# Editing a nanobody against GrpE

The target is protein GrpE from Eubacteriales: MLSEGDEVKKELNIQDLLQVMVSMKSDLKTINKNSKKSIMSIESLKEDLHRNSKENFKLKKEIEEKKANEIKIYRKIILILDQIDSFHKFILTLDNEEFSHNLEIMKKVIRKEISEINLVEIKSMGELFNPELHKCIAVEEDQSRESKEIISVIEKGYMFRGRVIRPASVIIAR

The starting nanobody, numbered sequentially like the target: QVQLVETGGGLVQPGGSLRLSCTASGFNFISNVMTWYRQAPGKQRELVAVILTGLGLTNYTDSVRGRFTISRDNTKNMVYLQMNSLKPEDTAVYYCNVLGYNSWGQGTQVTVSS

Folding the sequences together gives this model.
């Protein structure tokens, strides 16, 4: 099924070859232009990535500093609470029920305000000893209590947003 | 571990003076109430004096008020009991403690007799 049209179709003439070469030159120019655009885009993205990486590092550092300062503030609040608690213990030694009652009312108000900033007392009295929450500072013989039951709290423990700031210092039964 | 060691007891004549010392460790001293108790032969242990270590506020049982002085040194974690104008009725074993701790050491013997 080869006709004159089929022979012409197989034959490459010089004009067809020149047209292919012109098209190839045009394609090479386009490829080179697009390659230069891609290189420029990559360099711009590298600069953006580097700038964003530096900013991200700076922001992470600032967040860590703010967290450290926040913890420092809460530790100071805990020291203030310790003085109030020890003063309440001292007032109890005076056997004045009116003073003791009024001080308990004040402590309830303070406890509510502190819970609103996510600072909560670790449950200790009557609980079983938990080394993640409590520090044992003495053991006492008490056959009427469960083994490792907390029978006294010498220094209260506190948590901030579920994290232990200070464990409770406790006495446990043996 | 909580440790409380009493010293300074002895024999003294009526009207004399003694100074008891207590060394404390194993707990946060500055945030607590420290106590002196005494136990005379055949009697129950009784509270003598208390001190709020942070603020230095003190209280005494009536029988010693004006004669005994409780004090502390927060830098050394020490509590003192200055006992003046001693009477035979002050004869007892004296114990130091922290409020909320229910174990007792050997104490220190104070004997007031002529």
């Amino acid at each position: 099924m080869l006709s004159e049209g089929d022979e012409v179709k197989k034959e490459l003439n010089i004009q067809d070859l020149l047209q292919v070469m012109v098209s190839m030159k045009s394609d090479l120019k386009t490829i080179n232009k697009n390659s230069k655009k891609s290189i420029m885009s990559i360099e711009s993205l590298k600069e953006d990535l580097h700038r964003n990486s530096k900013e991200n590092f700076k922001l992470k550092k600032e967040i860590e500093e703010k967290k450290a300062n926040e913890i420092k503030i809460y530790r100071k609040i805990i020291l203030i609470l310790d003085q109030i608690d020890s003063f309440h213990k001292f007032i109890l030694t005076l056997d004045n029920e009116e003073f003791s009652h009024n001080l308990e009312i004040m402590k309830k108000v303070i406890r509510k305000e502190i819970s609103e900033i996510n600072l909560v007392e670790i449950k200790s009295m009557g609980e079983l000893f938990n080394p993640e929450l409590h520090k044992c500072i003495a053991v006492e013989e008490d056959q009427s209590r469960e083994s490792k039951e907390i029978i006294s709290v010498i220094e209260k423990g506190y948590m901030f947003r579920g994290r232990v700031i200070r464990p409770a210092s406790v006495i446990i039964a043996r | 571990q909580v440790q409380l060691v009493e010293t300074g007891g002895g024999l003294v004549q009526p009207g004399g003076s003694l100074r008891l010392s207590c060394t404390a460790s194993g707990f946060n001293f500055i945030s607590n109430v420290m106590t002196w108790y005494r136990q005379a032969p055949g009697k129950q242990r009784e509270l003598v004096a208390v001190i709020l270590t942070g603020l230095g506020l003190t209280n005494y049982t009536d029988s010693v008020r004006g004669r005994f002085t409780i004090s502390r040194d927060n830098t050394k974690n020490m509590v003192y009991l200055q006992m003046n104008s001693l009477k035979p009725e002050d004869t007892a074993v004296y114990y130091c403690n922290v409020l909320g701790y229910n174990s007792w050491g050997q104490g220190t013997q104070v004997t007031v007799s002529s």

Every structure and binding outcome here is a computational prediction, not a measurement.

## 1. Mutant F27Y

Q: Real talk, is F27Y bad news for binding?

A: Yes, predicted binding suffers relative to the starting design, our first incumbent. In CDR1, F27 rests against the target's I154. Tyrosine adds a hydroxyl that may be unwelcome beside this hydrophobic residue, but the mutant cannot be placed reliably enough to tell.

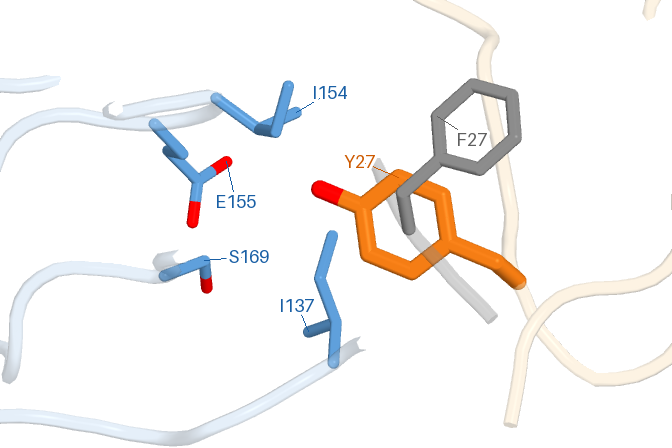
F27Y near target I137, I154, E155 and S169, with the old side chain gray, the new one orange and target residues blue. Throughout, dashed lines are the polar contacts of just the one model drawn; the text follows the consensus of the predictions, so the two can differ.

## 2. Mutant V33G

Q: Does V33G confer improved recognition of the target?

A: No, predicted recognition worsens sharply. CDR1's V33 nestles against K89 and F90 on a target helix. The mutant's position is uncertain, but removing the side chain plausibly sacrifices that packing and loosens the backbone.

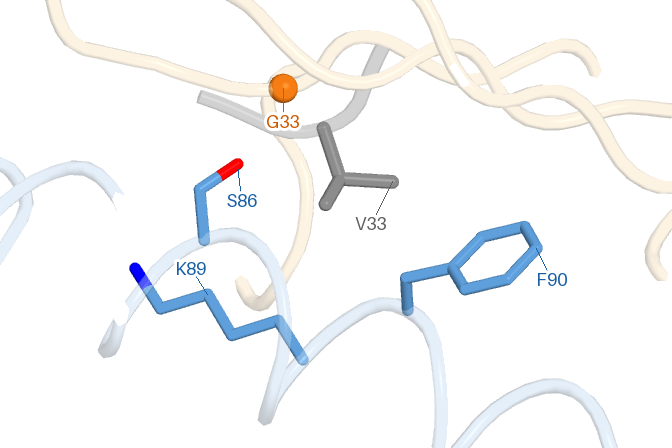
V33G beside target S86, K89 and F90.

## 3. Mutant G100L

Q: What's the verdict on G100L?

A: Unfavourable, with weaker predicted binding. Glycine and leucine both make a backbone hydrogen bond from CDR3 to the target's S152, so the contacts don't explain the drop. Glycine's flexibility may suit this loop.

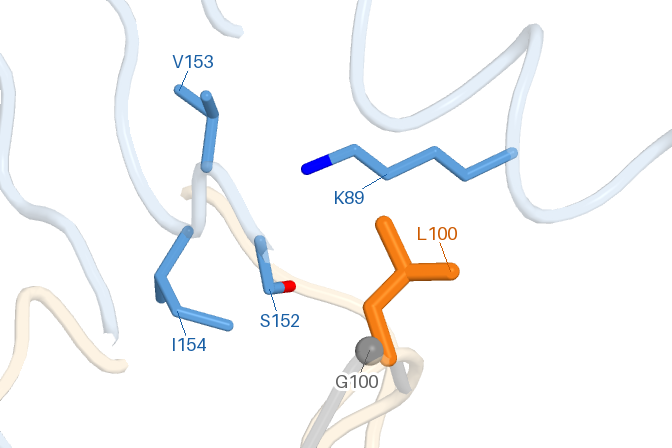
G100L near target K89, S152, V153 and I154.

## 4. Mutant V33Q

Q: Is V33Q bad news for binding?

A: Yes, modelled binding suffers badly, and again no trustworthy arrangement emerges. Glutamine is longer and more polar than valine. Together with V33G, this suggests that the target's K89 and F90 favour a compact hydrophobic partner.

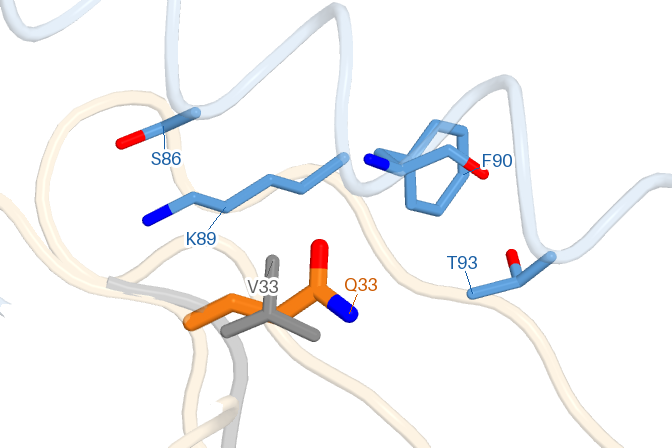
V33Q beside target S86, K89, F90 and T93.

## 5. Mutant N59K

Q: Does N59K improve recognition of the target?

A: Yes, predicted recognition improves. In CDR2, N59 touches the target's F90 and L94. Lysine keeps those contacts, leans on T93 as well and hydrogen-bonds to its backbone. Its long carbon chain and polar tip seem well matched to this stretch of helix. N59K joins the incumbent.

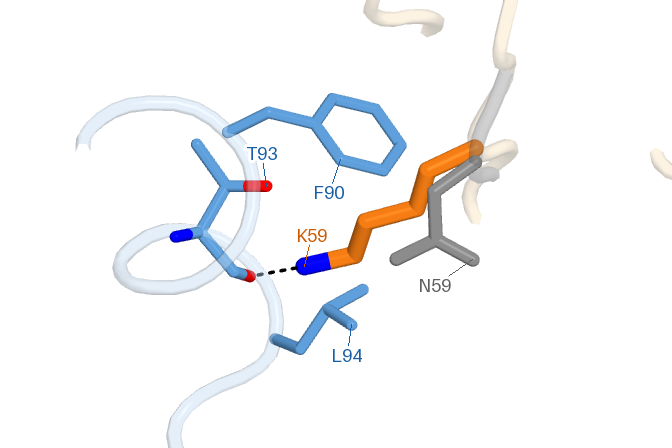
N59K with target F90, T93 and L94.

## 6. Mutant V50W+Y101I

Q: What's the verdict on V50W+Y101I?

A: Strongly unfavourable, with much weaker predicted binding. In CDR2, V50 touches target F90, whereas tryptophan meets T93. In CDR3, isoleucine keeps tyrosine's contact with target I171 but trades A138 and E140 for I154.

The binder also loses K59's packing against T93 and G100's hydrogen bond to S152. The bulky tryptophan may displace its neighbours, though neither edit can be blamed individually.

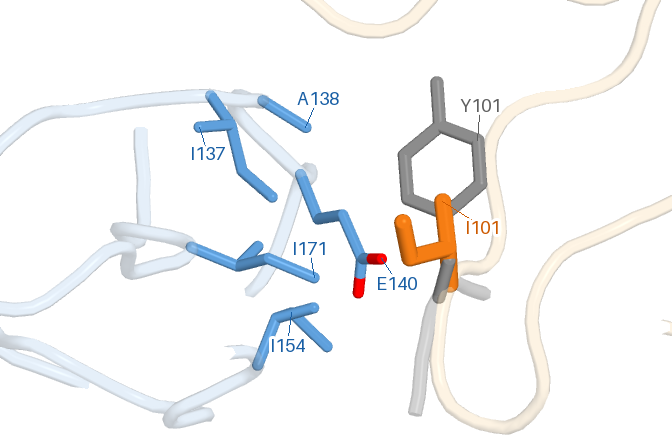
Y101I among target I137, A138, E140, I154 and I171.

## 7. Mutant Y101F

Q: Real talk, is Y101F bad news for binding?

A: No, it's neutral news in the prediction. Phenylalanine covers the same target residues as tyrosine, A138, E140 and I171, while binder S31 gains a hydrogen bond to target Q83. The hydroxyl looks dispensable, but with no clear gain the incumbent stays.

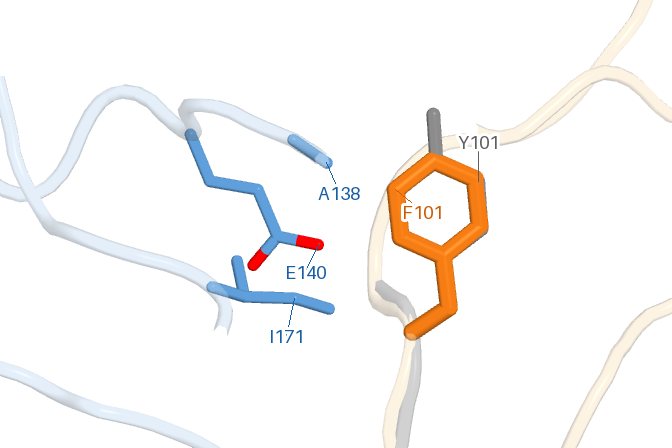
Y101F with target A138, E140 and I171.

## 8. Mutant G26L+S103K

Q: Does G26L+S103K confer improved recognition?

A: No, computed recognition falls steeply. CDR1's G26 only grazes target I137, and CDR3's S103 only grazes target E140. Both replacements make fuller contact, and binder S31 gains a backbone hydrogen bond to target S86.

However, framework residue V2 loses its backbone pairing with I137, and binder N28 loses both its hydrogen bond and its packing with target E155. Those losses may outweigh the gains, though which edit causes them is unresolved.

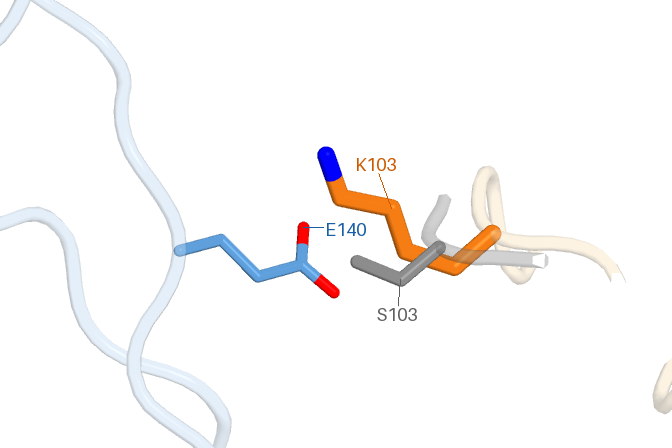
S103K beside target E140.

## 9. Mutant L52F+N102D

Q: What's the verdict on L52F+N102D?

A: Unfavourable, with far weaker predicted binding. In the incumbent, CDR2's L52 sits against target S86, F87 and F90, while CDR3's N102 hydrogen-bonds to target E140 through backbone and side chain. Phenylalanine could crowd the helix, and aspartate could repel E140. With paired edits and no dependable model of the complex, both ideas remain guesses.

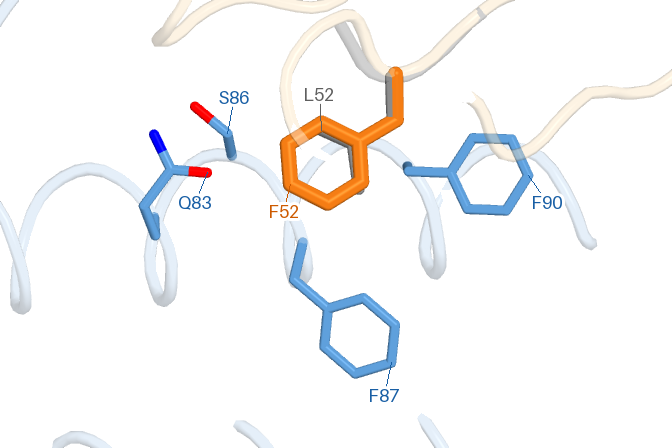
L52F near target Q83, S86, F87 and F90.

## 10. Mutant Y101E

Q: Is Y101E bad news for binding?

A: Yes, binding is expected to suffer. Glutamate still touches target I171, but gives up tyrosine's packing against A138 and E140 and brings a negative charge close to E140. Repulsion is a likely explanation.

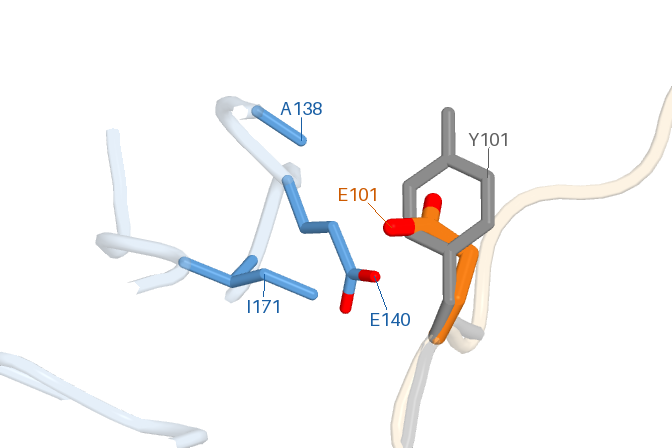
Y101E with target A138, E140 and I171.

## 11. Mutant N28L

Q: Does N28L improve recognition of the target?

A: No, modelled recognition worsens. CDR1's N28 both touches and hydrogen-bonds to target E155. Leucine keeps the contact but cannot form that bond, probably leaving the carboxylate short of a partner. A new hydrogen bond from binder S31 to target Q83 apparently doesn't compensate.

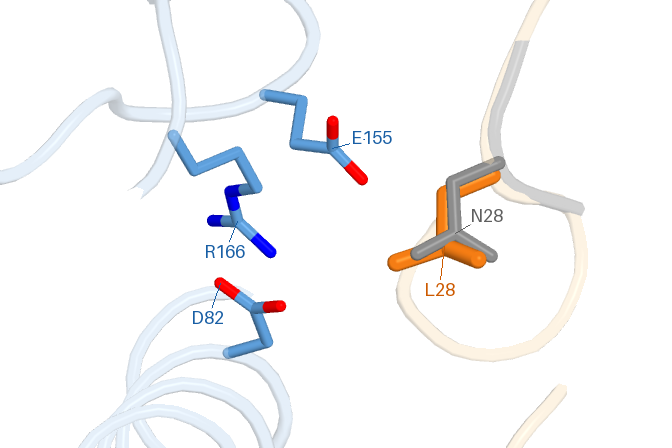
N28L near target D82, E155 and R166.

## 12. Mutant N102H

Q: What's the verdict on N102H?

A: Favourable: predicted binding improves. Histidine preserves asparagine's backbone and side-chain hydrogen bonds to target E140 and also lies snugly against that residue. The ring seems to add contact surface without sacrificing polar chemistry. The incumbent now carries N59K+N102H.

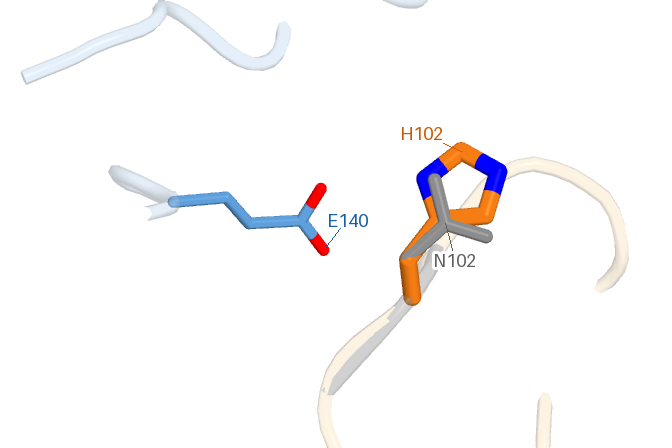
N102H beside target E140.

## 13. Mutant L52N

Q: Real talk, is L52N bad news for binding?

A: No, predicted binding is about the same. Asparagine keeps leucine's contact with target F90, drops F87 and replaces packing against S86 with a hydrogen bond. Binder N32 also gains a backbone hydrogen bond to S86. The polar gains may offset the lost hydrophobic contact, and the incumbent keeps L52.

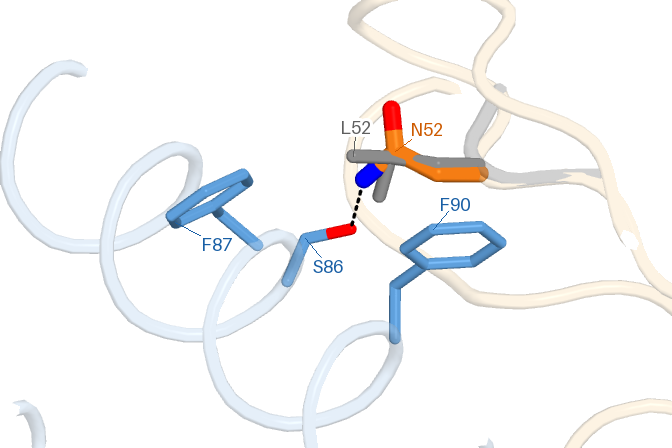
L52N with target S86, F87 and F90.

## 14. Mutant G26H+K59Y

Q: Does G26H+K59Y confer improved recognition?

A: No, predicted recognition is far worse, and how the mutant would sit is unclear. Histidine adds bulk where glycine skims target I137. Tyrosine replaces the flexible lysine that lies along target F90, T93 and L94 and bonds to T93's backbone. Either edit, or both, could be responsible.

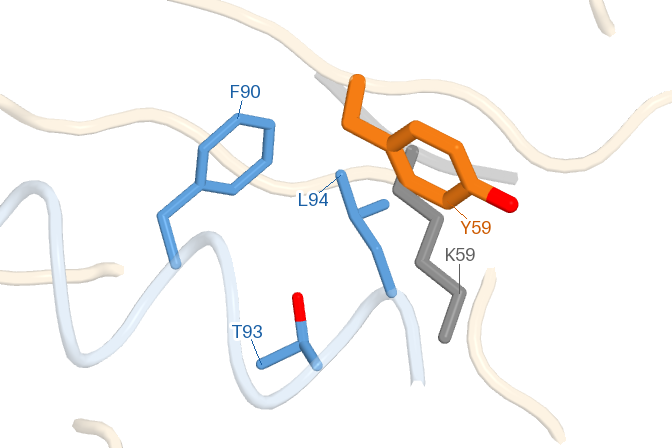
K59Y near target F90, T93 and L94.

## 15. Mutant N32D

Q: What's the verdict on N32D?

A: Very unfavourable, with much weaker computed binding. CDR1's N32 makes only glancing contact with target S86, K89 and I154. Aspartate forms a salt bridge with K89, so the contacts alone don't explain the result. Stripping water from a charged group near hydrophobic I154 may cost more than the bridge returns.

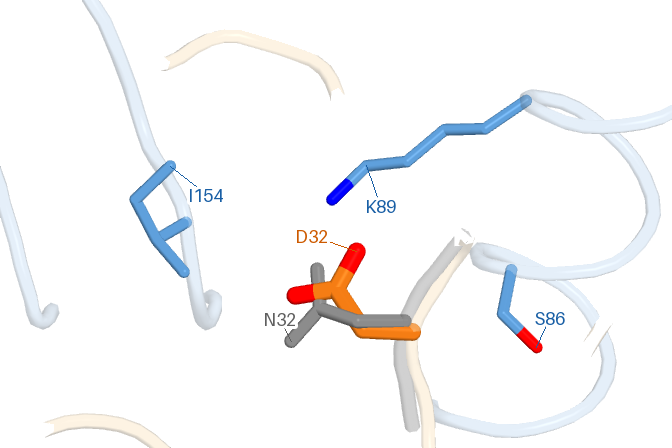
N32D among target S86, K89 and I154.

## 16. Mutant L57R+Y101A

Q: Is L57R+Y101A bad news for binding?

A: No, good news: predicted binding rises. In CDR2, arginine keeps leucine's contact with target F90 but drops F87. In CDR3, alanine gives up tyrosine's packing against target A138, E140 and I171, merely brushing the last two and I154.

Elsewhere, binder S31 hydrogen-bonds to target Q83, V98 meets target I154 and S103 settles against E140, while H102 loses its side-chain bond and packing with E140. A smaller residue at 101 may let CDR3 reseat, but neither edit can be credited alone. Both join the incumbent.

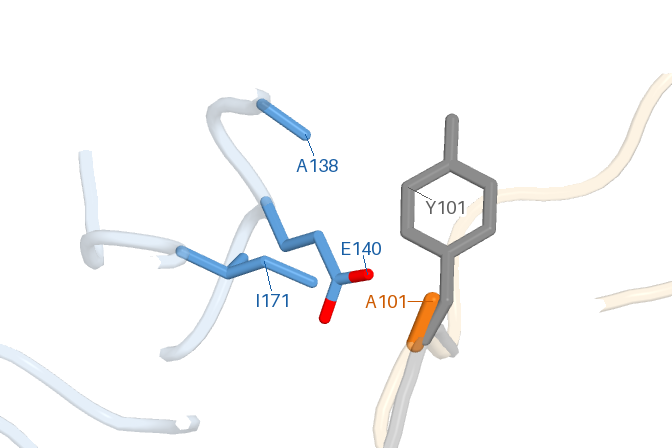
Y101A near target A138, E140 and I171.

## What this target wants

The best design overall is N59K+L57R+Y101A+N102H, with a confidently modelled interface and far better predicted binding than the start.

Its sequence is: QVQLVETGGGLVQPGGSLRLSCTASGFNFISNVMTWYRQAPGKQRELVAVILTGLGRTKYTDSVRGRFTISRDNTKNMVYLQMNSLKPEDTAVYYCNVLGAHSWGQGTQVTVSS

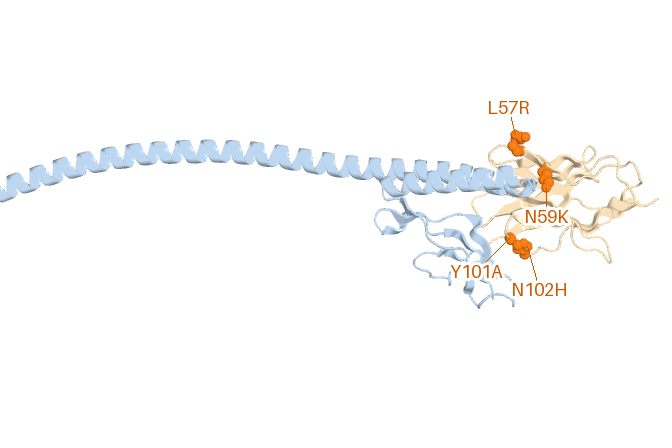
The final complex, with the target pale blue, the binder pale orange and side chains that differ from the start as orange spheres.

On the helical part of GrpE, the predictions favour surrounding F90 with binder V33, V50, L52, R57 and K59. Position 33 prefers compact, hydrophobic valine to glycine or glutamine. Position 52 accepts leucine or asparagine, and 59 benefits from a lysine that reaches the backbone of target T93.

Along the target's strands and neighbouring loop, the models favour keeping binder F27 against I154, a hydrogen-bond donor such as N28 facing E155, and the backbone bonds from binder V2 to I137 and G100 to S152. Target E140 is held by binder H102 and S103, with histidine preferred to asparagine at 102. Position 101 needs no aromatic ring, at least alongside R57.

The predictions argue against acidic residues at binder positions 32 and 101, tyrosine at 27, and leucine at 28 or 100. Larger side chains at 26, 50, 52 and 103, aspartate at 102 and tyrosine at 59 also warrant caution, although they appear only in paired edits.